# Reading the interface of a minibinder with an AraC family regulator

The target, an AraC family transcriptional regulator from Hymenobacter, has this sequence: MSSYYQQELHRLRAIVFPHAHRRQQVLQARQFIEAHYAEPIGLPDVAAAAGCSRFHFLRLFRQYYGRTPHQYLTTVRLREARRLLLAGASATEACFAVGFDSVSSFTALFRQQMGCPPRTFAVRAGQKSNFGEAPRPEAADSCAQNASL

The starting binder is a two-helix design of 66 residues: GEKLKEELAVLTRGLIAAYRVRDDFMRNAAPKASPEEVRDFLKSHRDLVEEILRNIEKVIKELAAQ

Predicted complex (target, then binder):
Amino acid sequence: MSSYYQQELHRLRAIVFPHAHRRQQVLQARQFIEAHYAEPIGLPDVAAAAGCSRFHFLRLFRQYYGRTPHQYLTTVRLREARRLLLAGASATEACFAVGFDSVSSFTALFRQQMGCPPRTFAVRAGQKSNFGEAPRPEAADSCAQNASL
Amino acid sequence: GEKLKEELAVLTRGLIAAYRVRDDFMRNAAPKASPEEVRDFLKSHRDLVEEILRNIEKVIKELAAQ
């Protein structure tokens, strides 16, 4: 009973404030991507989370974020992979942990976004955090600056 | 202009509809609802009404500035 009346108020809000409703749908989609990036999600899953059809959702998301949901998902995955590499994960571990299913695709996309391959990034991150093992005998030389933010 | 008048009409009809939903809730659901359910609904209704009223005021100010 109260669920019906809450739904009626929600329906009125969408009629009266169509821009606020569309913004909320896009926000819900973004939140879903950020919560589920490591899972094998696709456009249908994200559109369902936003409560709208796939075709309208794709247009709406691009309008608000300037990129497709898939491009946004890739950005989130690469950002989280970067965090895992900084925490000591290998390139392969980071790749699969964030939901990529191909190390070669991950490597290409990571290089495109971060400016160096994930293995190189991981090595430099290890050397930056490194006293690594106090007796890491010779590890001082890393590729320049990438571990800086 | 004409867009502001249309927006005002939509806001006004929305306000009327929000009070109709509240009246129906109080008549037909509230007697069987828990106090928390009644409070939650009335809070949701108030929030919607306040947002509508704020937007009506903005439209009136814009109409007056023309």
């Amino acid at each position: 009973m109260s669920s019906y009346y809450q739904q009626e108020l929600h329906r009125l809000r969408a009629i009266v404030f169509p821009h606020a409703h569309r913004r909320q749908q896009v926000l819900q989609a973004r939140q879903f991507i950020e919560a589920h990036y490591a899972e094998p999600i696709g456009l249908p899953d994200v559109a369902a989370a936003a409560g709208c059809s796939r075709f309208h959702f794709l247009r709406l998301f691009r309008q608000y974020y300037g990129r497709t949901p898939h491009q946004y998902l890739t950005t989130v995955r690469l950002r989280e992979a970067r965090r895992l590499l900084l925490a000591g994960a290998s390139a392969t571990e980071a790749c699969f942990a964030v939901g990529f299913d191909s190390v070669s695709s991950f490597t290409a996309l990571f290089r495109q976004q971060m400016g160096c391959p994930p293995r190189t990034f991981a090595v430099r991150a290890g050397q930056k955090s490194n006293f690594g093992e106090a007796p890491r005998p010779e590890a001082a030389d890393s590729c320049a600056q990438n571990a800086s933010l | 202009g004409e867009k502001l008048k249309e927006e005002l009409a939509v806001l006004t009809r929305g306000l009327i509809a929000a009070y109709r939903v509240r009246d129906d809730f109080m008549r037909n659901a509230a007697p069987k609802a828990s106090p928390e359910e009644v409070r939650d609904f009335l809070k949701s209704h108030r929030d919607l009404v306040e947002e509508i009223l704020r937007n009506i005021e903005k439209v009136i100010k814009e109409l007056a500035a023309q």

The site is a mostly helical surface, formed by target residues M1 to R30 and Q63 to Y65. All structures and binding outcomes here come from computation, not experiment.

Each variant makes one mutation in the binder and is compared with the parent sequence, meaning the best design so far. The first parent is the starting binder, which the model cannot place reliably on the target.

## The two binder helices

Problem: What follows from A to G at position 17, in helix 1?

Solution: Predicted binding is essentially unchanged. The binder's placement is uncertain with either residue, so no contacts can be compared.

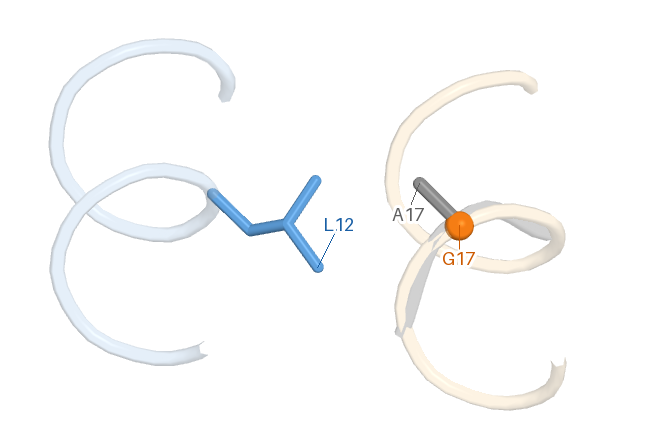
A to G at position 17 near target L12, with the old binder laid onto the new pose, the old side chain gray, the new one orange and the target blue. Only one of the repeated predictions is pictured each time, with dashes for its possible hydrogen bonds; the discussion ignores those that don't recur across predictions.

Problem: How does A to M at position 29, in helix 1, fare?

Solution: The score is about level. The longer methionine rests against target Y5, but that contact brings no clear benefit.

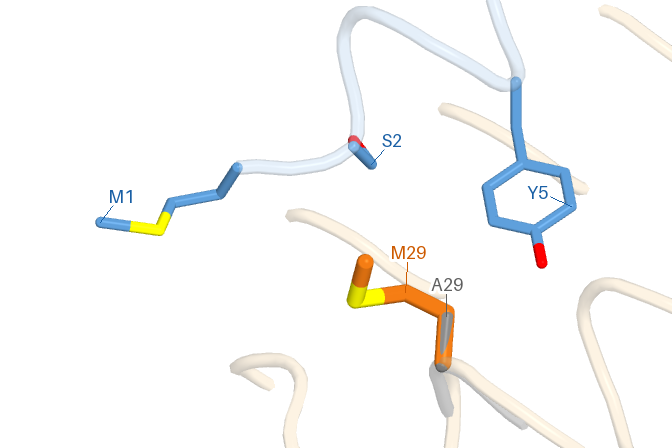
A to M at position 29, with target M1, S2 and Y5.

Problem: In helix 2, what does D to Y at position 47 do?

Solution: The mutation is computed to be neutral. Tyrosine only grazes target R13, leaving its ring with little to do.

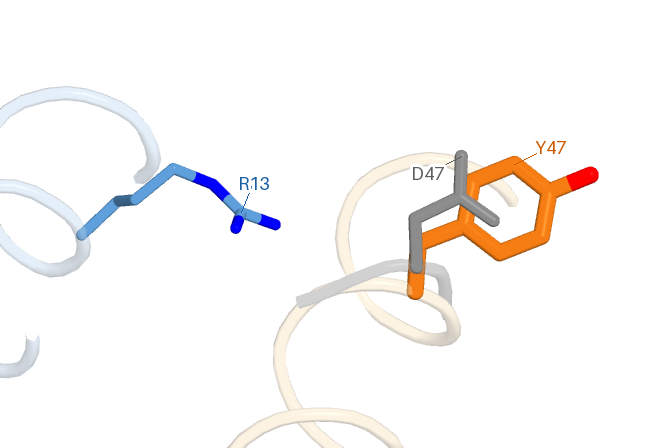
D to Y at position 47, with target R13.

Problem: What about its neighbor, L to F at position 48?

Solution: There is no predicted gain or loss. Neither version settles into a dependable pose, so the value of the larger side chain remains unclear.

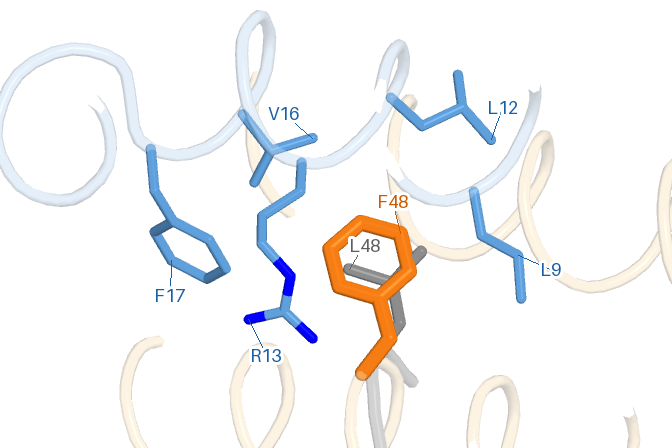
L to F at position 48, with target L9, L12, R13, V16 and F17.

Problem: How does A to Y at position 18, in helix 1, compare?

Solution: It ties with the parent by the score. Placement stays uncertain despite the added aromatic surface.

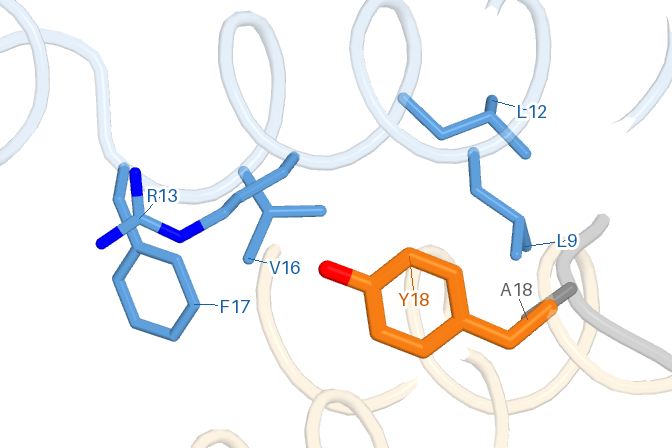
A to Y at position 18, with target L9, L12, R13, V16 and F17.

Problem: What results from F to L at position 41, in helix 2?

Solution: Predicted binding stays much the same. Leucine lies against target Y5 and Q6 without a clear advantage, and the starting binder remains the parent.

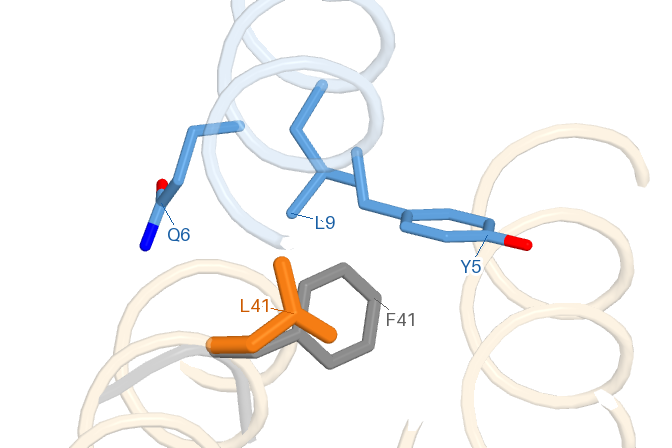
F to L at position 41, with target Y5, Q6 and L9.

## Charged positions along the interface

Problem: What is the effect of K to E at position 58, in helix 2?

Solution: This is a large predicted gain, and the variant becomes the parent sequence. Where the binder had no reliable placement, its E58 now forms a salt bridge with target R23 and leans on target L27. Lysine would bring a positive charge toward that arginine, so the reversal plausibly turns repulsion into attraction.

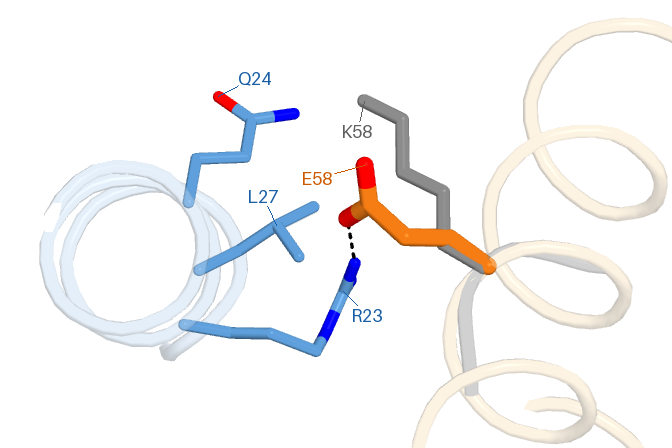
K to E at position 58 with target R23, Q24 and L27, the old binder laid onto the new pose.

Problem: How does D to E at position 24, in helix 1, fare?

Solution: The computed result is a draw, so D24 stays. Aspartate hydrogen-bonds to target Y5 and sits against it, whereas the longer glutamate just brushes it. New contacts may compensate: binder N28 hydrogen-bonds to Y5, while binder E7 and F25 reach target H19 and S2, respectively.

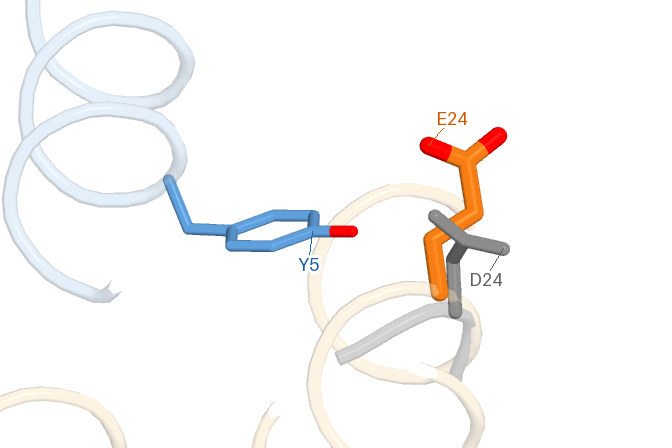
D to E at position 24, with target Y5.

Problem: Near the start of helix 1, what does K to F at position 3 do?

Solution: The score hardly moves, and K3 stays. Both side chains contact target Y64, so an aromatic ring apparently offers nothing beyond the lysine's hydrocarbon stem.

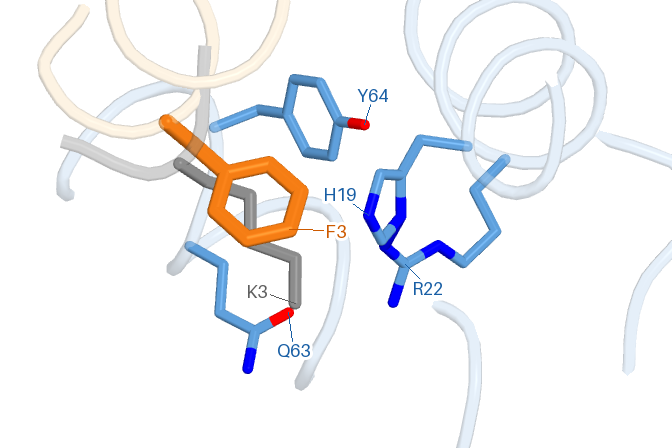
K to F at position 3, with target H19, R22, Q63 and Y64.

## The first half of helix 1

Problem: What comes of G to V at position 14?

Solution: The variant is predicted to bind more tightly and becomes the parent sequence. Glycine only skims target L12 and V16, while valine nestles against L12, I15 and V16. Filling this hydrophobic patch is the likely benefit.

Other contacts shift too. Binder E7 and V10 meet target H19, while binder L11, L48 and E51 leave target F17. Binder K3 ends up near the like charge of target R22.

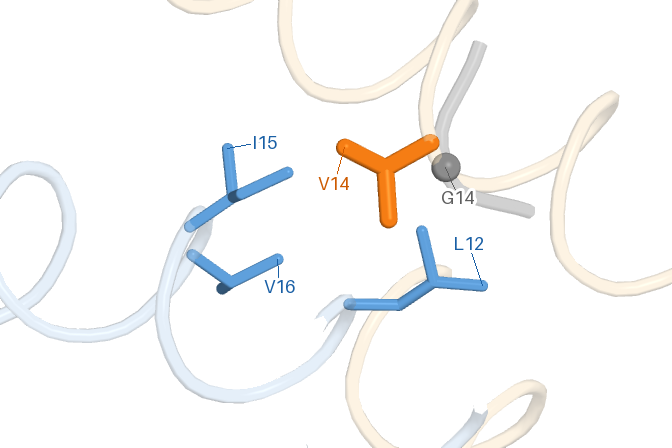
G to V at position 14, with target L12, I15 and V16.

Problem: How does K to P at position 3 compare?

Solution: It is far superior by the score and is carried forward as the parent sequence. Proline keeps the contact with target Y64, adds Q63 and removes the positive charge near target R22. Binder L4 and E6 gain contacts with target R23 and H19, respectively. In exchange, binder E58 loses its packing against target R23 and L27, and binder E62 its hydrogen bond to target Y65.

Charge relief may help, but uncharged phenylalanine gave no gain in an earlier parent. Proline's rigid ring, well tolerated in the first turn of a helix, may matter as well.

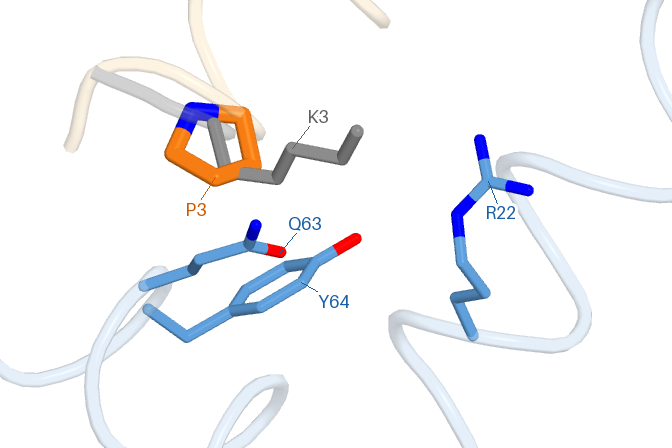
K to P at position 3, with target R22, Q63 and Y64.

## Across the binding face

Problem: What follows from F to I at position 41, in helix 2?

Solution: Predicted affinity holds steady, so F41 stays. Phenylalanine contacts target Y5 and L9, while isoleucine contacts S2, Y5 and Q6. Together with the leucine variant, this suggests that several hydrophobic shapes can serve here.

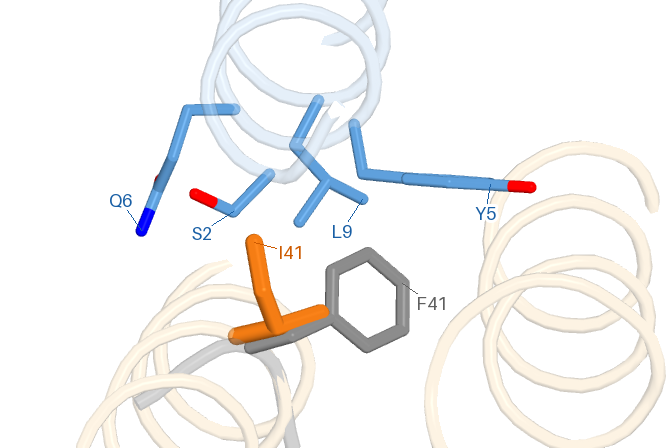
F to I at position 41, with target S2, Y5, Q6 and L9.

Problem: What does L to R at position 48, in helix 2, do?

Solution: The mutation is computed to be strongly unfavorable and is dropped. Leucine fits against target L9, L12 and R13. Arginine keeps only R13 and puts a positive charge beside it, so lost hydrophobic packing and repulsion probably combine. Binder E6 and V10 also part from target H19, and binder V14 from target V16.

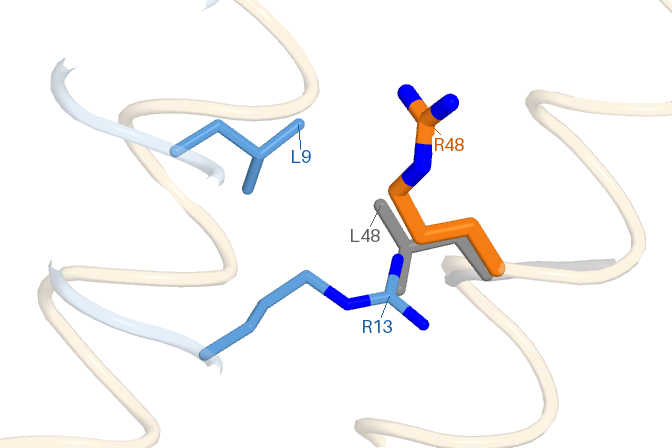
L to R at position 48 with target L9 and R13, the old binder laid onto the new pose.

Problem: How does P to V at position 3, in helix 1, fare?

Solution: The variant is predicted to bind more weakly, so P3 stays. Valine touches the same target residues, Q63 and Y64, but binder E6 loses target H19. The local contacts do not explain the loss, though proline's restraint on the backbone might.

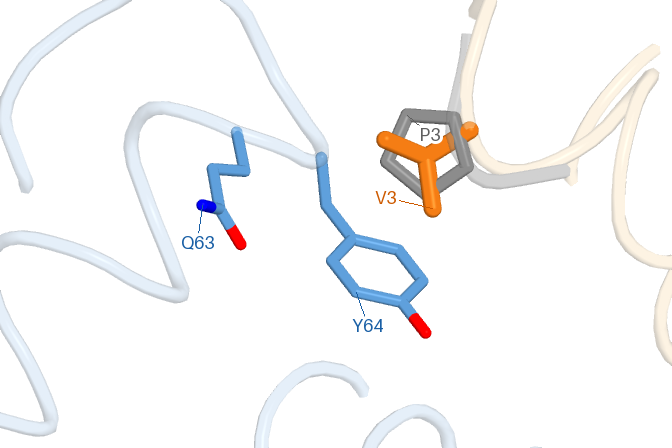
P to V at position 3, with target Q63 and Y64.

Problem: What results from D to E at position 47, in helix 2?

Solution: The two are about equal by the score, and D47 stays. Either acid makes only glancing contact with target R13, as tyrosine did. A new hydrogen bond from binder E37 to target S2 brings no clear gain.

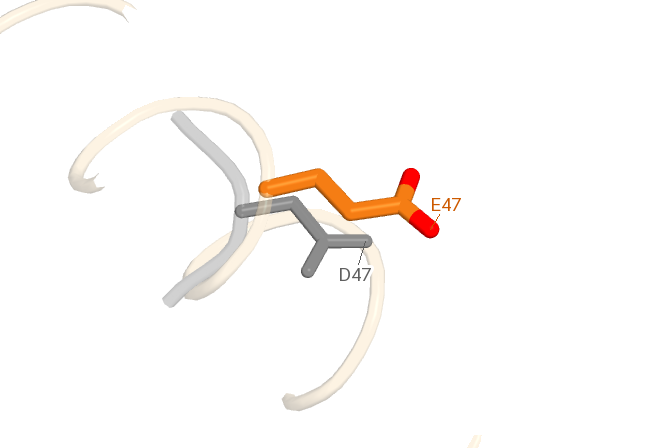
D to E at position 47, with no target residue close enough to be drawn.

Problem: What about A to H at position 17, in helix 1?

Solution: The prediction shows no real change, so A17 stays. Both residues contact target L12, and the bulkier histidine adds no partner. Binder V21 loses target L9 without an evident cost.

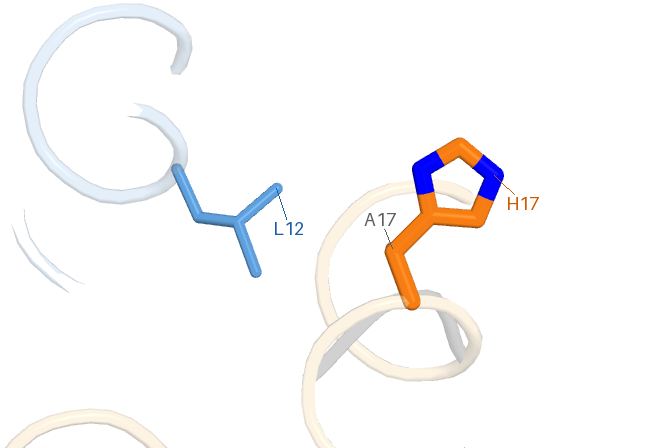
A to H at position 17, with target L12.

Problem: How does E to T at position 37, in helix 2, compare?

Solution: It is computed to be neutral, and E37 stays. Both side chains lie at the fringe of the interface, scarcely reaching target S2, which probably explains the indifference.

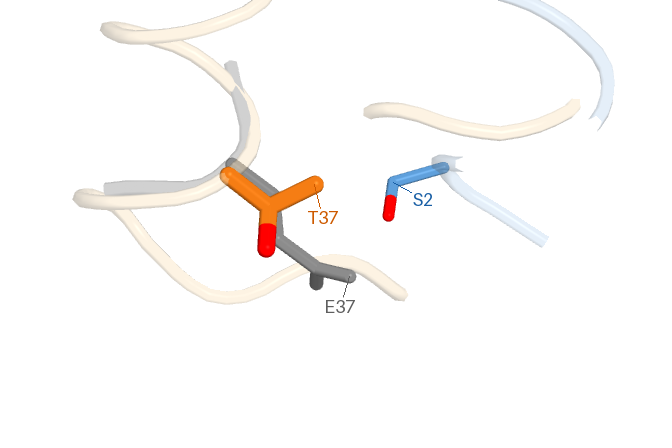
E to T at position 37, with target S2.

## The whole interface

The best design carries K to E at position 58, G to V at position 14 and K to P at position 3. It is far superior to the start by the score, and its interface is modelled with confidence.

Its sequence is: GEPLKEELAVLTRVLIAAYRVRDDFMRNAAPKASPEEVRDFLKSHRDLVEEILRNIEEVIKELAAQ

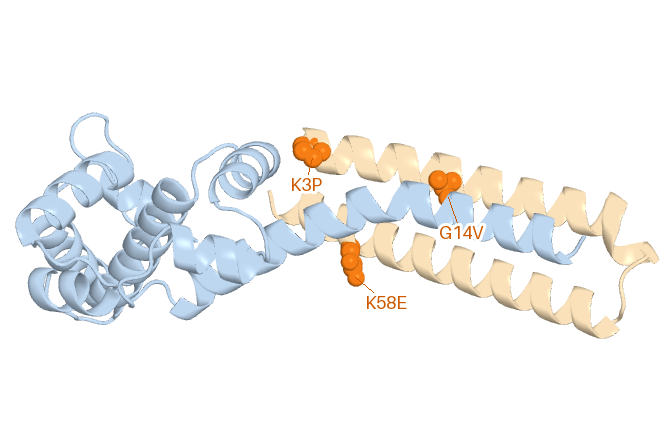
The final complex, with the target pale blue, the binder pale orange and side chains that differ from the start as orange spheres.

The predictions favor a hydrophobic center, with binder V14 against target L12, I15 and V16, and binder L48 against target L9, L12 and R13. At one end, binder F25 and F41 meet target Y5, which also hydrogen-bonds to binder D24. At the other, they favor proline at position 3, against target Q63 and Y64.

Acidic side chains suit the target's arginines in the model. Binder E7 and E58 form salt bridges with R23, binder E51 with R13 and binder E62 with R30, although only position 58 is tested by mutation. Positions 17, 24, 37, 41 and 47 tolerate the substitutions tried.

The predictions argue against positive charge facing the target's arginines, especially from positions 48 and 58. They also disfavor leaving the hydrophobic patch unfilled with glycine at position 14, or replacing the proline at position 3 with lysine or valine.